# Fitting a nanobody to a DUF4258 domain

How can one set of loops cover exposed hydrocarbon while satisfying the charged groups beside it? That is the problem posed by this site on a DUF4258 domain-containing protein from a Candidatus Pacearchaeota archaeon. Every structure and binding effect described here is inferred by computation, not observed.

Target sequence: MKIILTQHVKEQMEERGISEDEIINTIKYPENTRKIDELYYAQKKTAQGTIEVVYEKQSYIKVITVYPL

Starting nanobody: QVQLQESGGGLVQAGGSLRLSCAASGRTDLIEAMGWFRQAPGKEREFVAAIDLRDGSTYDADSVKGRFAISRDNAKNTVYLQMNSLKPEDTAVYYCAASQLAYRAYLETRYQYWGQGTQVTVSS

Computed backbone of the complex, before any changes:
């Protein structure tokens, strides 16, 4: 399944020190996932703390935002 | 992580105006949208207005369009709700809310952080 990172998300990743691999791993192998309306909120612990990846699932995965918890 | 404090509520006569303020503190670097919701007695909480903090675009509920305006103060993490031409049906507790995503920000479920609310009472 294809994962799309918008320019906004790439800027958030750079600003917050979150790698593309961490986003992909959080989507594929989350420790916690919840769905609210059309959005999935996936969480995974990384070396620098827990992150949450918010994405919409269609024929592809559109990452909406990512932030540390 | 983020604390929200509303102010500016009170009693006003119909046709009058009020300006609500909401100050955000804490991890405000994570906030992408802020908005206002209101709840009248016996009713469900409803969307009033929101602002996308990334680009400044705003959303207004149809019931307040043309009468209320949301705005922000640059770099002070404060949003305002200017309420004009107030009606008795605008009587409610008004809640400030903040979201870590500015995506369909008219949906209540987008918001992770909430103020305690400020009472607005519009008398006839």
């Amino acid at each position: 399944m294809k994962i799309i990172l918008t320019q906004h998300v790439k800027e958030q990743m750079e600003e917050r020190g979150i790698s593309e691999d961490e986003i992909i791993n959080t989507i594929k192998y989350p420790e916690n996932t919840r769905k609210i309306d059309e959005l999935y909120y996936a969480q995974k612990k990384t070396a620098q703390g827990t992150i949450e990846v918010v994405y919409e699932k269609q024929s592809y995965i559109k990452v909406i935002t990512v932030y540390p918890l | 992580q983020v604390q929200l404090q509303e102010s500016g509520g009170g009693l006003v006569q119909a046709g009058g105006s009020l300006r609500l303020s909401c100050a955000a503190s804490g991890r405000t670097d994570l906030i992408e949208a802020m908005g206002w919701f209101r709840q009248a007695p016996g009713k469900e909480r409803e969307f009033v207005a929101a602002i996308d903090l990334r680009d400044g675009s705003t959303y207004d509920a149809d019931s307040v369009k043309g009468r209320f305006a949301i705005s922000r103060d640059n770099a002070k993490n404060t949003v305002y709700l200017q309420m004009n031409s107030l009606k008795p049906e605008d009587t409610a507790v008004y809640y400030c809310a903040a979201s870590q995503l500015a995506y369909r920000a008219y949906l209540e479920t987008r918001y992770q952080y909430w103020g305690q609310g400020t009472q607005v009472t519009v008398s006839s």

Numbering is sequential along each chain, not an antibody scheme. The target's strands display Leu39, Val54, Ile64 and Tyr67, near the acidic Asp37, Glu38 and Glu56. Its helical portion contributes His8, Glu11, Gln12 and Arg16. The nanobody meets these through its three binding loops, CDR1 to CDR3. Each design modifies the reference, the best sequence so far, and is compared with it.

## Leu30→Pro/Tyr103→Phe

This pair of swaps is expected to hurt badly. In the reference, CDR1's Leu30 rests on target Pro68, while CDR3's Tyr103 covers target Leu39 and Ile64 and hydrogen-bonds to Glu56. Phenylalanine lacks that hydroxyl and proline constrains the backbone. No reliable complex emerges, and either could be responsible.

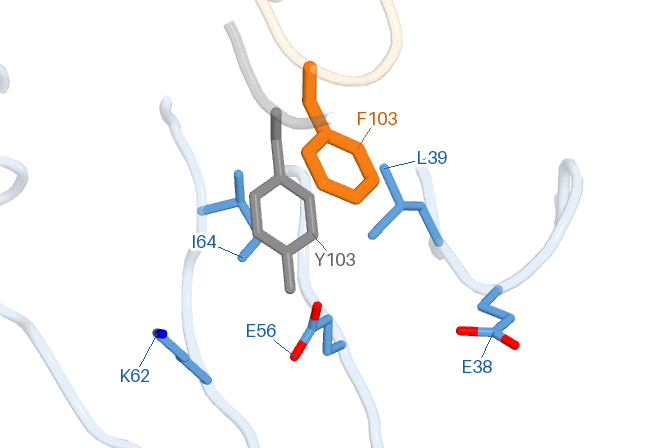
Tyr103→Phe near target Leu39, Glu56 and Ile64, with the old side chain gray, the new one orange and target residues blue. Each close-up shows one of several predicted models, with close polar atoms joined by dashes; the text goes by what most predictions agree on, which may be fewer bonds.

## Leu30→Ser/Arg110→Trp

The design is a far poorer predicted binder, with no trustworthy placement. Serine removes hydrocarbon from CDR1. Tryptophan cannot reproduce the salt bridges that Arg110, in CDR3, makes with target Asp37 and Glu38 while lying against Leu39.

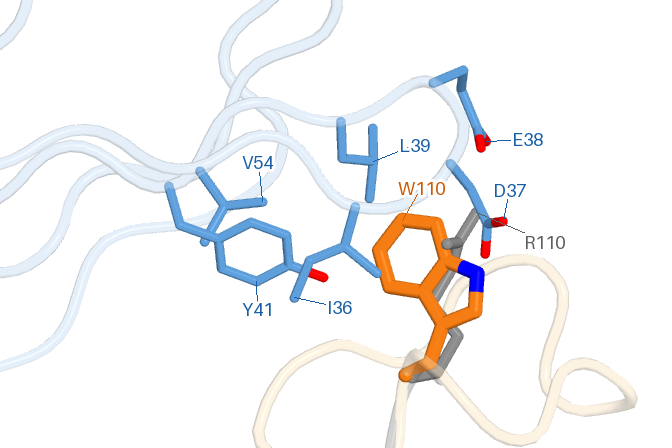
Arg110→Trp, overlaid on the earlier pose, near target Asp37, Glu38 and Leu39.

## Tyr103→Ile

Alone, this swap is expected to reduce affinity sharply. Isoleucine still reaches target Ile64 but loses Leu39 and the hydrogen bond to Glu56, and neighboring binder Arg104 loses its Glu56 salt bridge. Hydrophobicity alone seems insufficient here.

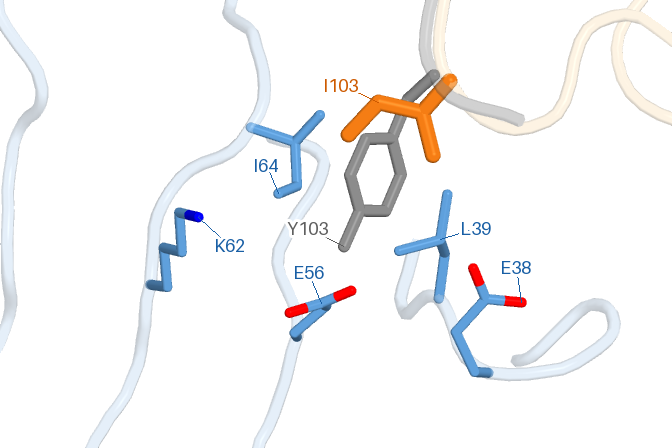
Tyr103→Ile beside target Leu39, Glu56 and Ile64.

## Tyr103→Trp/Thr109→Tyr

Enlarging both CDR3 residues is expected to hurt severely. Thr109 normally sits against target Ile36 and hydrogen-bonds to Asp37. The bigger rings may crowd the interface, but the model finds no dependable arrangement to inspect.

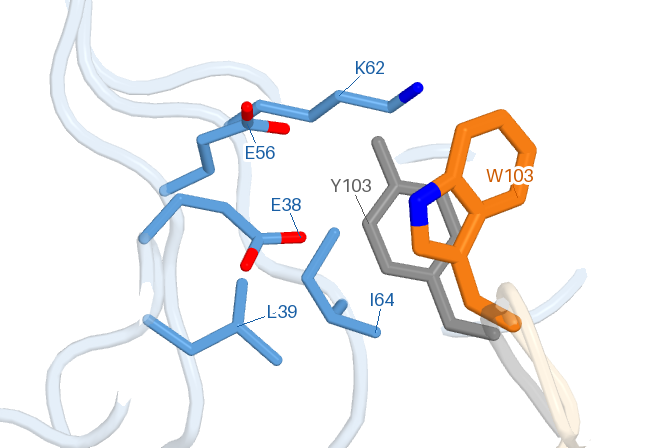
Tyr103→Trp, superimposed on the earlier pose, near target Leu39, Glu56 and Ile64.

## Leu107→Lys

This CDR3 swap is expected to enhance affinity, and the design becomes the reference. Leucine only grazes target Asp37, and lysine grazes both Asp37 and Glu38. No salt bridge appears, so the benefit may come from longer-range attraction to the acidic loop.

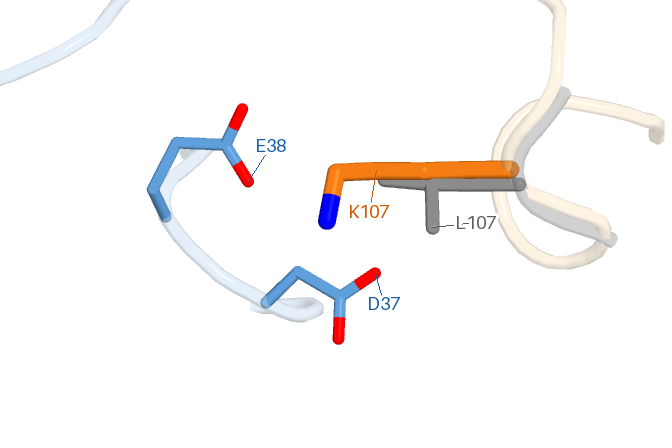
Leu107→Lys near target Asp37 and Glu38.

## Arg110→Gln

Glutamine here makes a much poorer predicted binder, without a credible pose. The reference's arginine pairs with target Glu38 and lies on Leu39. A shorter, neutral side chain plausibly gives up both attraction and packing.

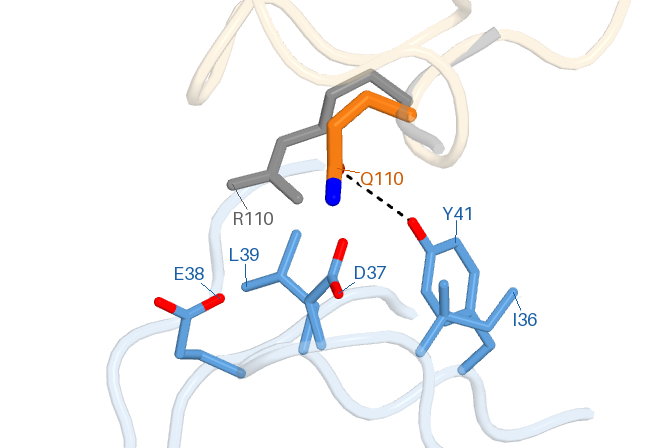
Arg110→Gln near target Asp37, Glu38 and Leu39.

## Asp29→Tyr/Tyr103→Met

Together these are expected to reduce affinity greatly. CDR1's position 29 stays peripheral, brushing target Arg16 and now Pro68. Methionine keeps the packing on target Leu39 and Ile64 but cannot replace the hydrogen bond to Glu56. That is a plausible cause, although bonds to target His8 and Thr65 also disappear.

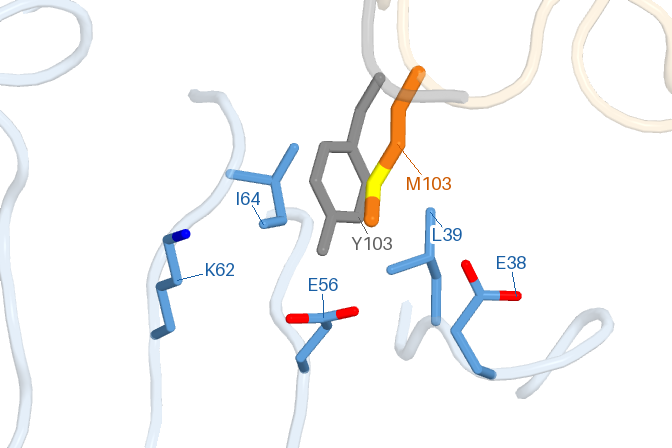
Tyr103→Met beside target Leu39, Glu56 and Ile64.

## Gln100→Asn/Leu101→Val

Shortening these CDR3 residues is expected to help, and both swaps enter the reference. Position 100 stays against target Tyr67, while position 101 moves from target Ile64 to Val54. Binder Leu30 also gains contact with Tyr67. The loops may seat better, though neither swap can be credited separately.

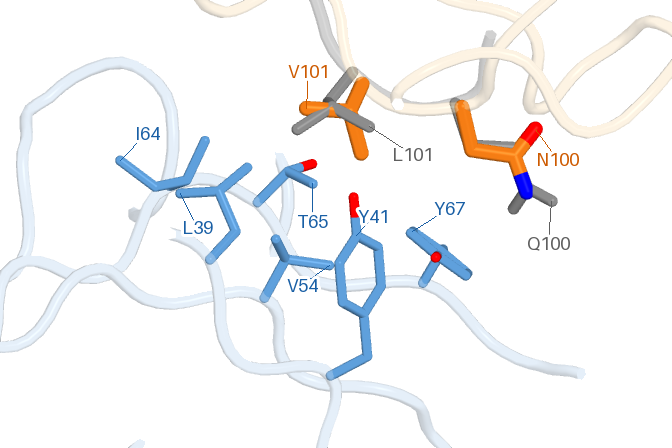
Gln100→Asn/Leu101→Val among target Val54, Ile64 and Tyr67.

## Asn100→Leu/Lys107→Leu

The result is a far poorer predicted binder. Both positions keep their contacts, but binder Leu30 leaves target Tyr67, and binder Arg104 loses its bridge to Glu56. Undoing the helpful lysine probably contributes, though it may not explain so large a drop.

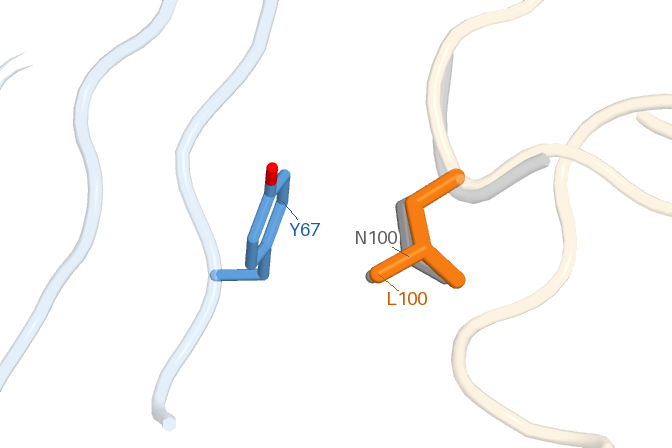
Asn100→Leu against target Tyr67.

## Arg54→Tyr/Asn100→Phe

This design is a better predicted binder and becomes the reference. In CDR2, arginine packs against and hydrogen-bonds to target His8; tyrosine instead covers His8 and Glu11, hydrogen-bonding to the latter. Phe100 offers target Tyr67 an aromatic partner.

CDR1 also engages target Arg16, through Asp29's backbone and a salt bridge from Glu32, which releases target Thr65. The gain may be spread across all three loops.

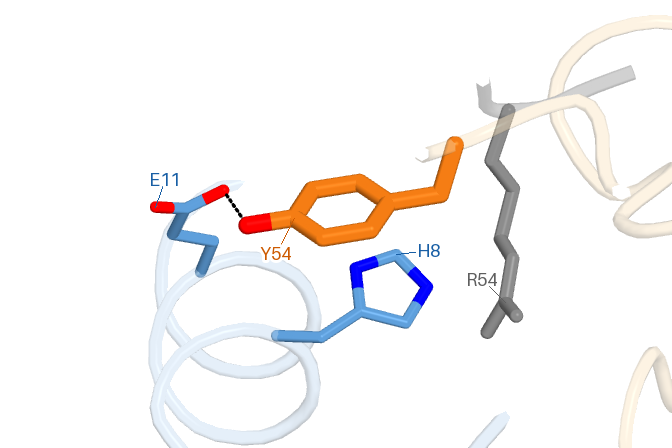
Arg54→Tyr beside target His8 and Glu11.

## Glu32→Lys/Tyr103→Arg

These swaps are expected to hurt heavily, and no convincing complex forms. Binder Glu32 hydrogen-bonds to target His8 and Gln12 and pairs with Arg16, so lysine would probably face repulsion. Arginine at 103 might pair with target Glu56, but sacrifices the ring.

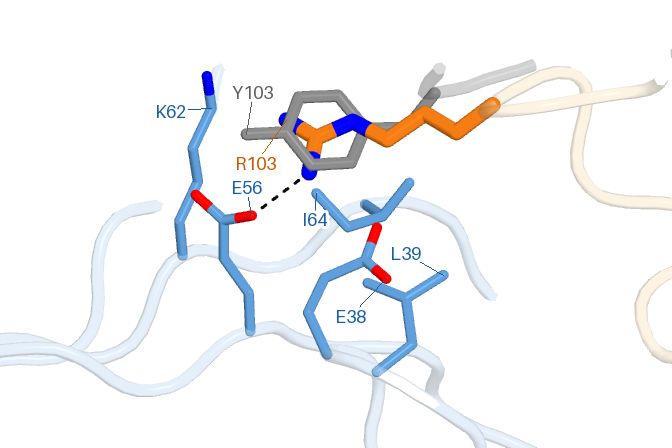
Tyr103→Arg near target Leu39, Glu56 and Ile64.

## Glu32→Arg/Lys107→Pro

A large loss of affinity is expected, again with no reliable pose. Reversing Glu32's charge threatens the same network, while proline removes a positive charge and restricts CDR3. Both charge reversals at 32 come with another swap, so their role remains an inference.

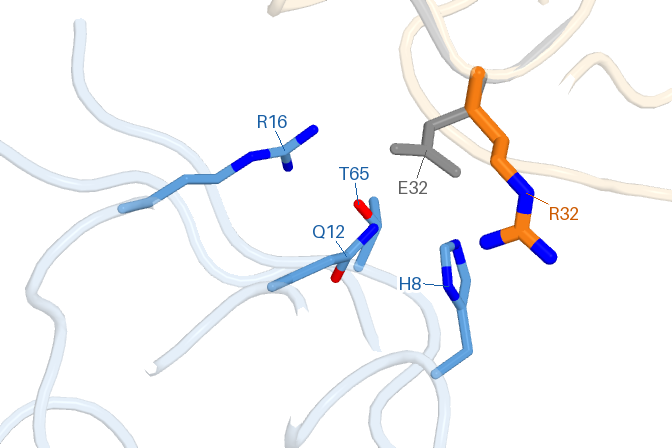
Glu32→Arg, laid onto the earlier pose, near target His8, Gln12 and Arg16.

## Arg104→Lys

Predicted affinity is essentially unchanged, and the reference stays. Arginine bridges target Glu38 and Glu56, whereas lysine merely brushes Glu38. Perhaps positive charge nearby is enough: a salt bridge visible in a model need not contribute much.

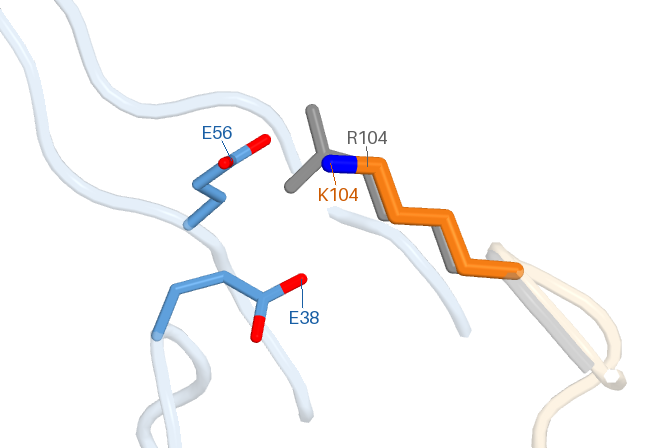
Arg104→Lys near target Glu38 and Glu56.

## Asp29→Gln/Tyr54→Thr

The pair is expected neither to help nor to hurt, and is not kept. Threonine retains target His8 but loses Glu11, and position 29 loses its backbone bond to target Arg16. Binder Glu32 trades target Gln12 for Thr65. These contacts appear replaceable.

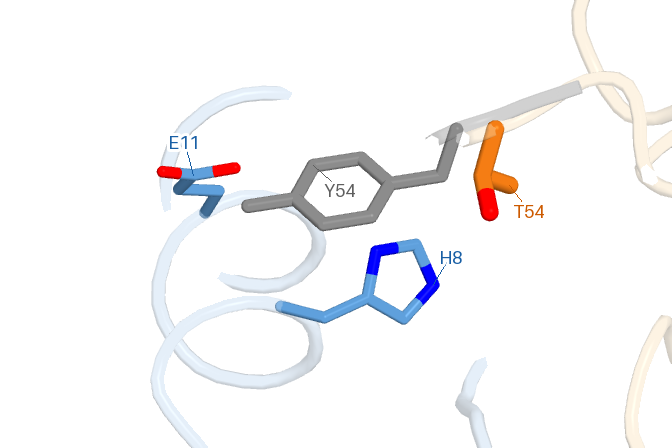
Tyr54→Thr beside target His8 and Glu11.

## Arg27→Asn/Arg110→Tyr

This combination is expected to reduce affinity. CDR1's position 27 loses a faint contact with target Pro68. Tyr110 packs on target Asp37 and Leu39 and hydrogen-bonds to Glu38's backbone, replacing two salt bridges. Other CDR3 contacts shift both ways, leaving the cause unclear.

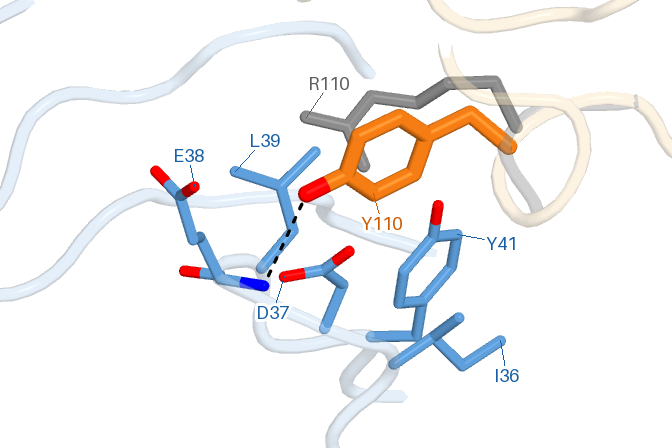
Arg110→Tyr near target Asp37, Glu38 and Leu39.

## Asp29→Ala/Arg110→Phe

Little change in affinity is expected, so the reference stands. Alanine preserves the bond to target Arg16, which needs only backbone. Phenylalanine spreads over target Ile36, Asp37 and Leu39, perhaps offsetting the lost salt bridges. Charge at 110 thus seems dispensable in this setting, though the contacts do not explain why the tyrosine design fares worse.

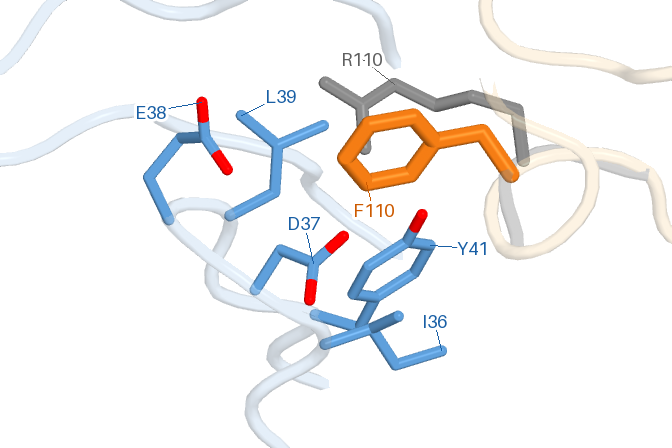
Arg110→Phe near target Ile36, Asp37 and Leu39.

## Leu30→Tyr/Phe100→Leu

The design is a comparable predicted binder and is not adopted. Tyr30 extends from target Arg16 to Tyr67 and Pro68, while Leu100 still meets Tyr67. Added packing may balance a lost backbone bond to target Arg16 and a lost salt bridge to Asp37. Leucine at 100 is tolerated here, so it is probably not harmful in itself.

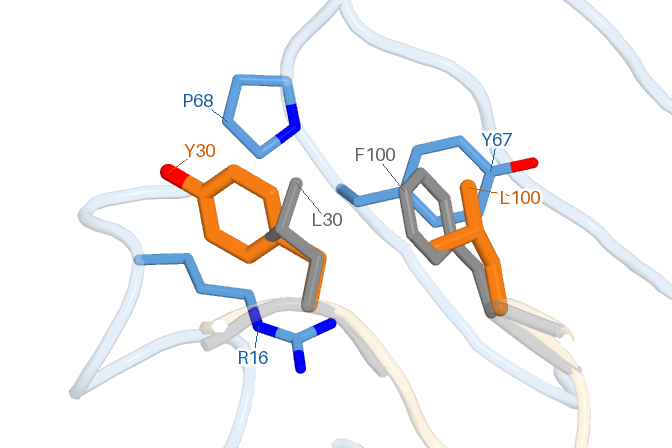
Leu30→Tyr/Phe100→Leu around target Arg16, Tyr67 and Pro68.

## Tyr54→Glu/Tyr103→Ile

Replacing both tyrosines is expected to hurt greatly. Binder Glu54 hydrogen-bonds to target His8 but puts a negative charge beside Glu11. Ile103 contacts target Leu39 and Ile64 yet loses Glu56. Isoleucine is already damaging alone, so the cost of the repulsion is uncertain.

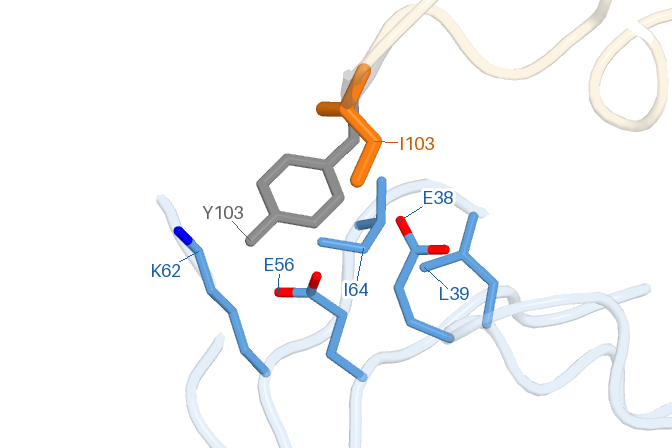
Tyr103→Ile among target Leu39, Glu56 and Ile64.

## What the target asks of a binder

The best design carries Arg54→Tyr/Gln100→Phe/Leu101→Val/Leu107→Lys. It is a far better predicted binder than the start, with a confidently modelled interface.

Final nanobody: QVQLQESGGGLVQAGGSLRLSCAASGRTDLIEAMGWFRQAPGKEREFVAAIDLYDGSTYDADSVKGRFAISRDNAKNTVYLQMNSLKPEDTAVYYCAASFVAYRAYKETRYQYWGQGTQVTVSS

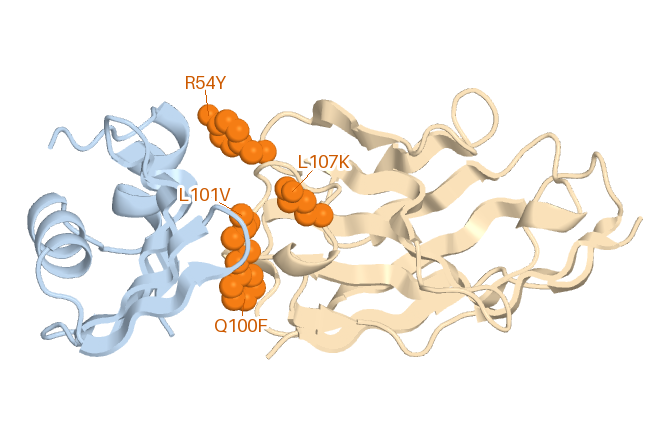
The final complex, with the target pale blue, the binder pale orange and side chains that differ from the start as orange spheres.

The predictions most consistently favor tyrosine at binder position 103, where one side chain covers target Leu39 and Ile64 and hydrogen-bonds to Glu56. Every design replacing it fares far worse, although only isoleucine is tested alone.

Around the target's acidic loop, they favor positive residues at binder positions 104, 107 and 110, with Thr109 bonding to Asp37. Lysine suffices at 104, and phenylalanine can stand in at 110 in one pairing.

On the target's strands, the favored arrangement puts phenylalanine, or possibly leucine, at binder position 100 against Tyr67, and a compact valine at 101 against Val54. The helical portion suits binder Glu32 facing His8, Gln12 and Arg16, a sizeable hydrophobic residue at 30, and tyrosine or perhaps threonine at 54. Position 29 is permissive.

The predictions argue against removing Tyr103 or putting glutamine at 110. With less certainty, they also disfavor positive charge at 32, negative charge at 54, and proline at 30 or 107.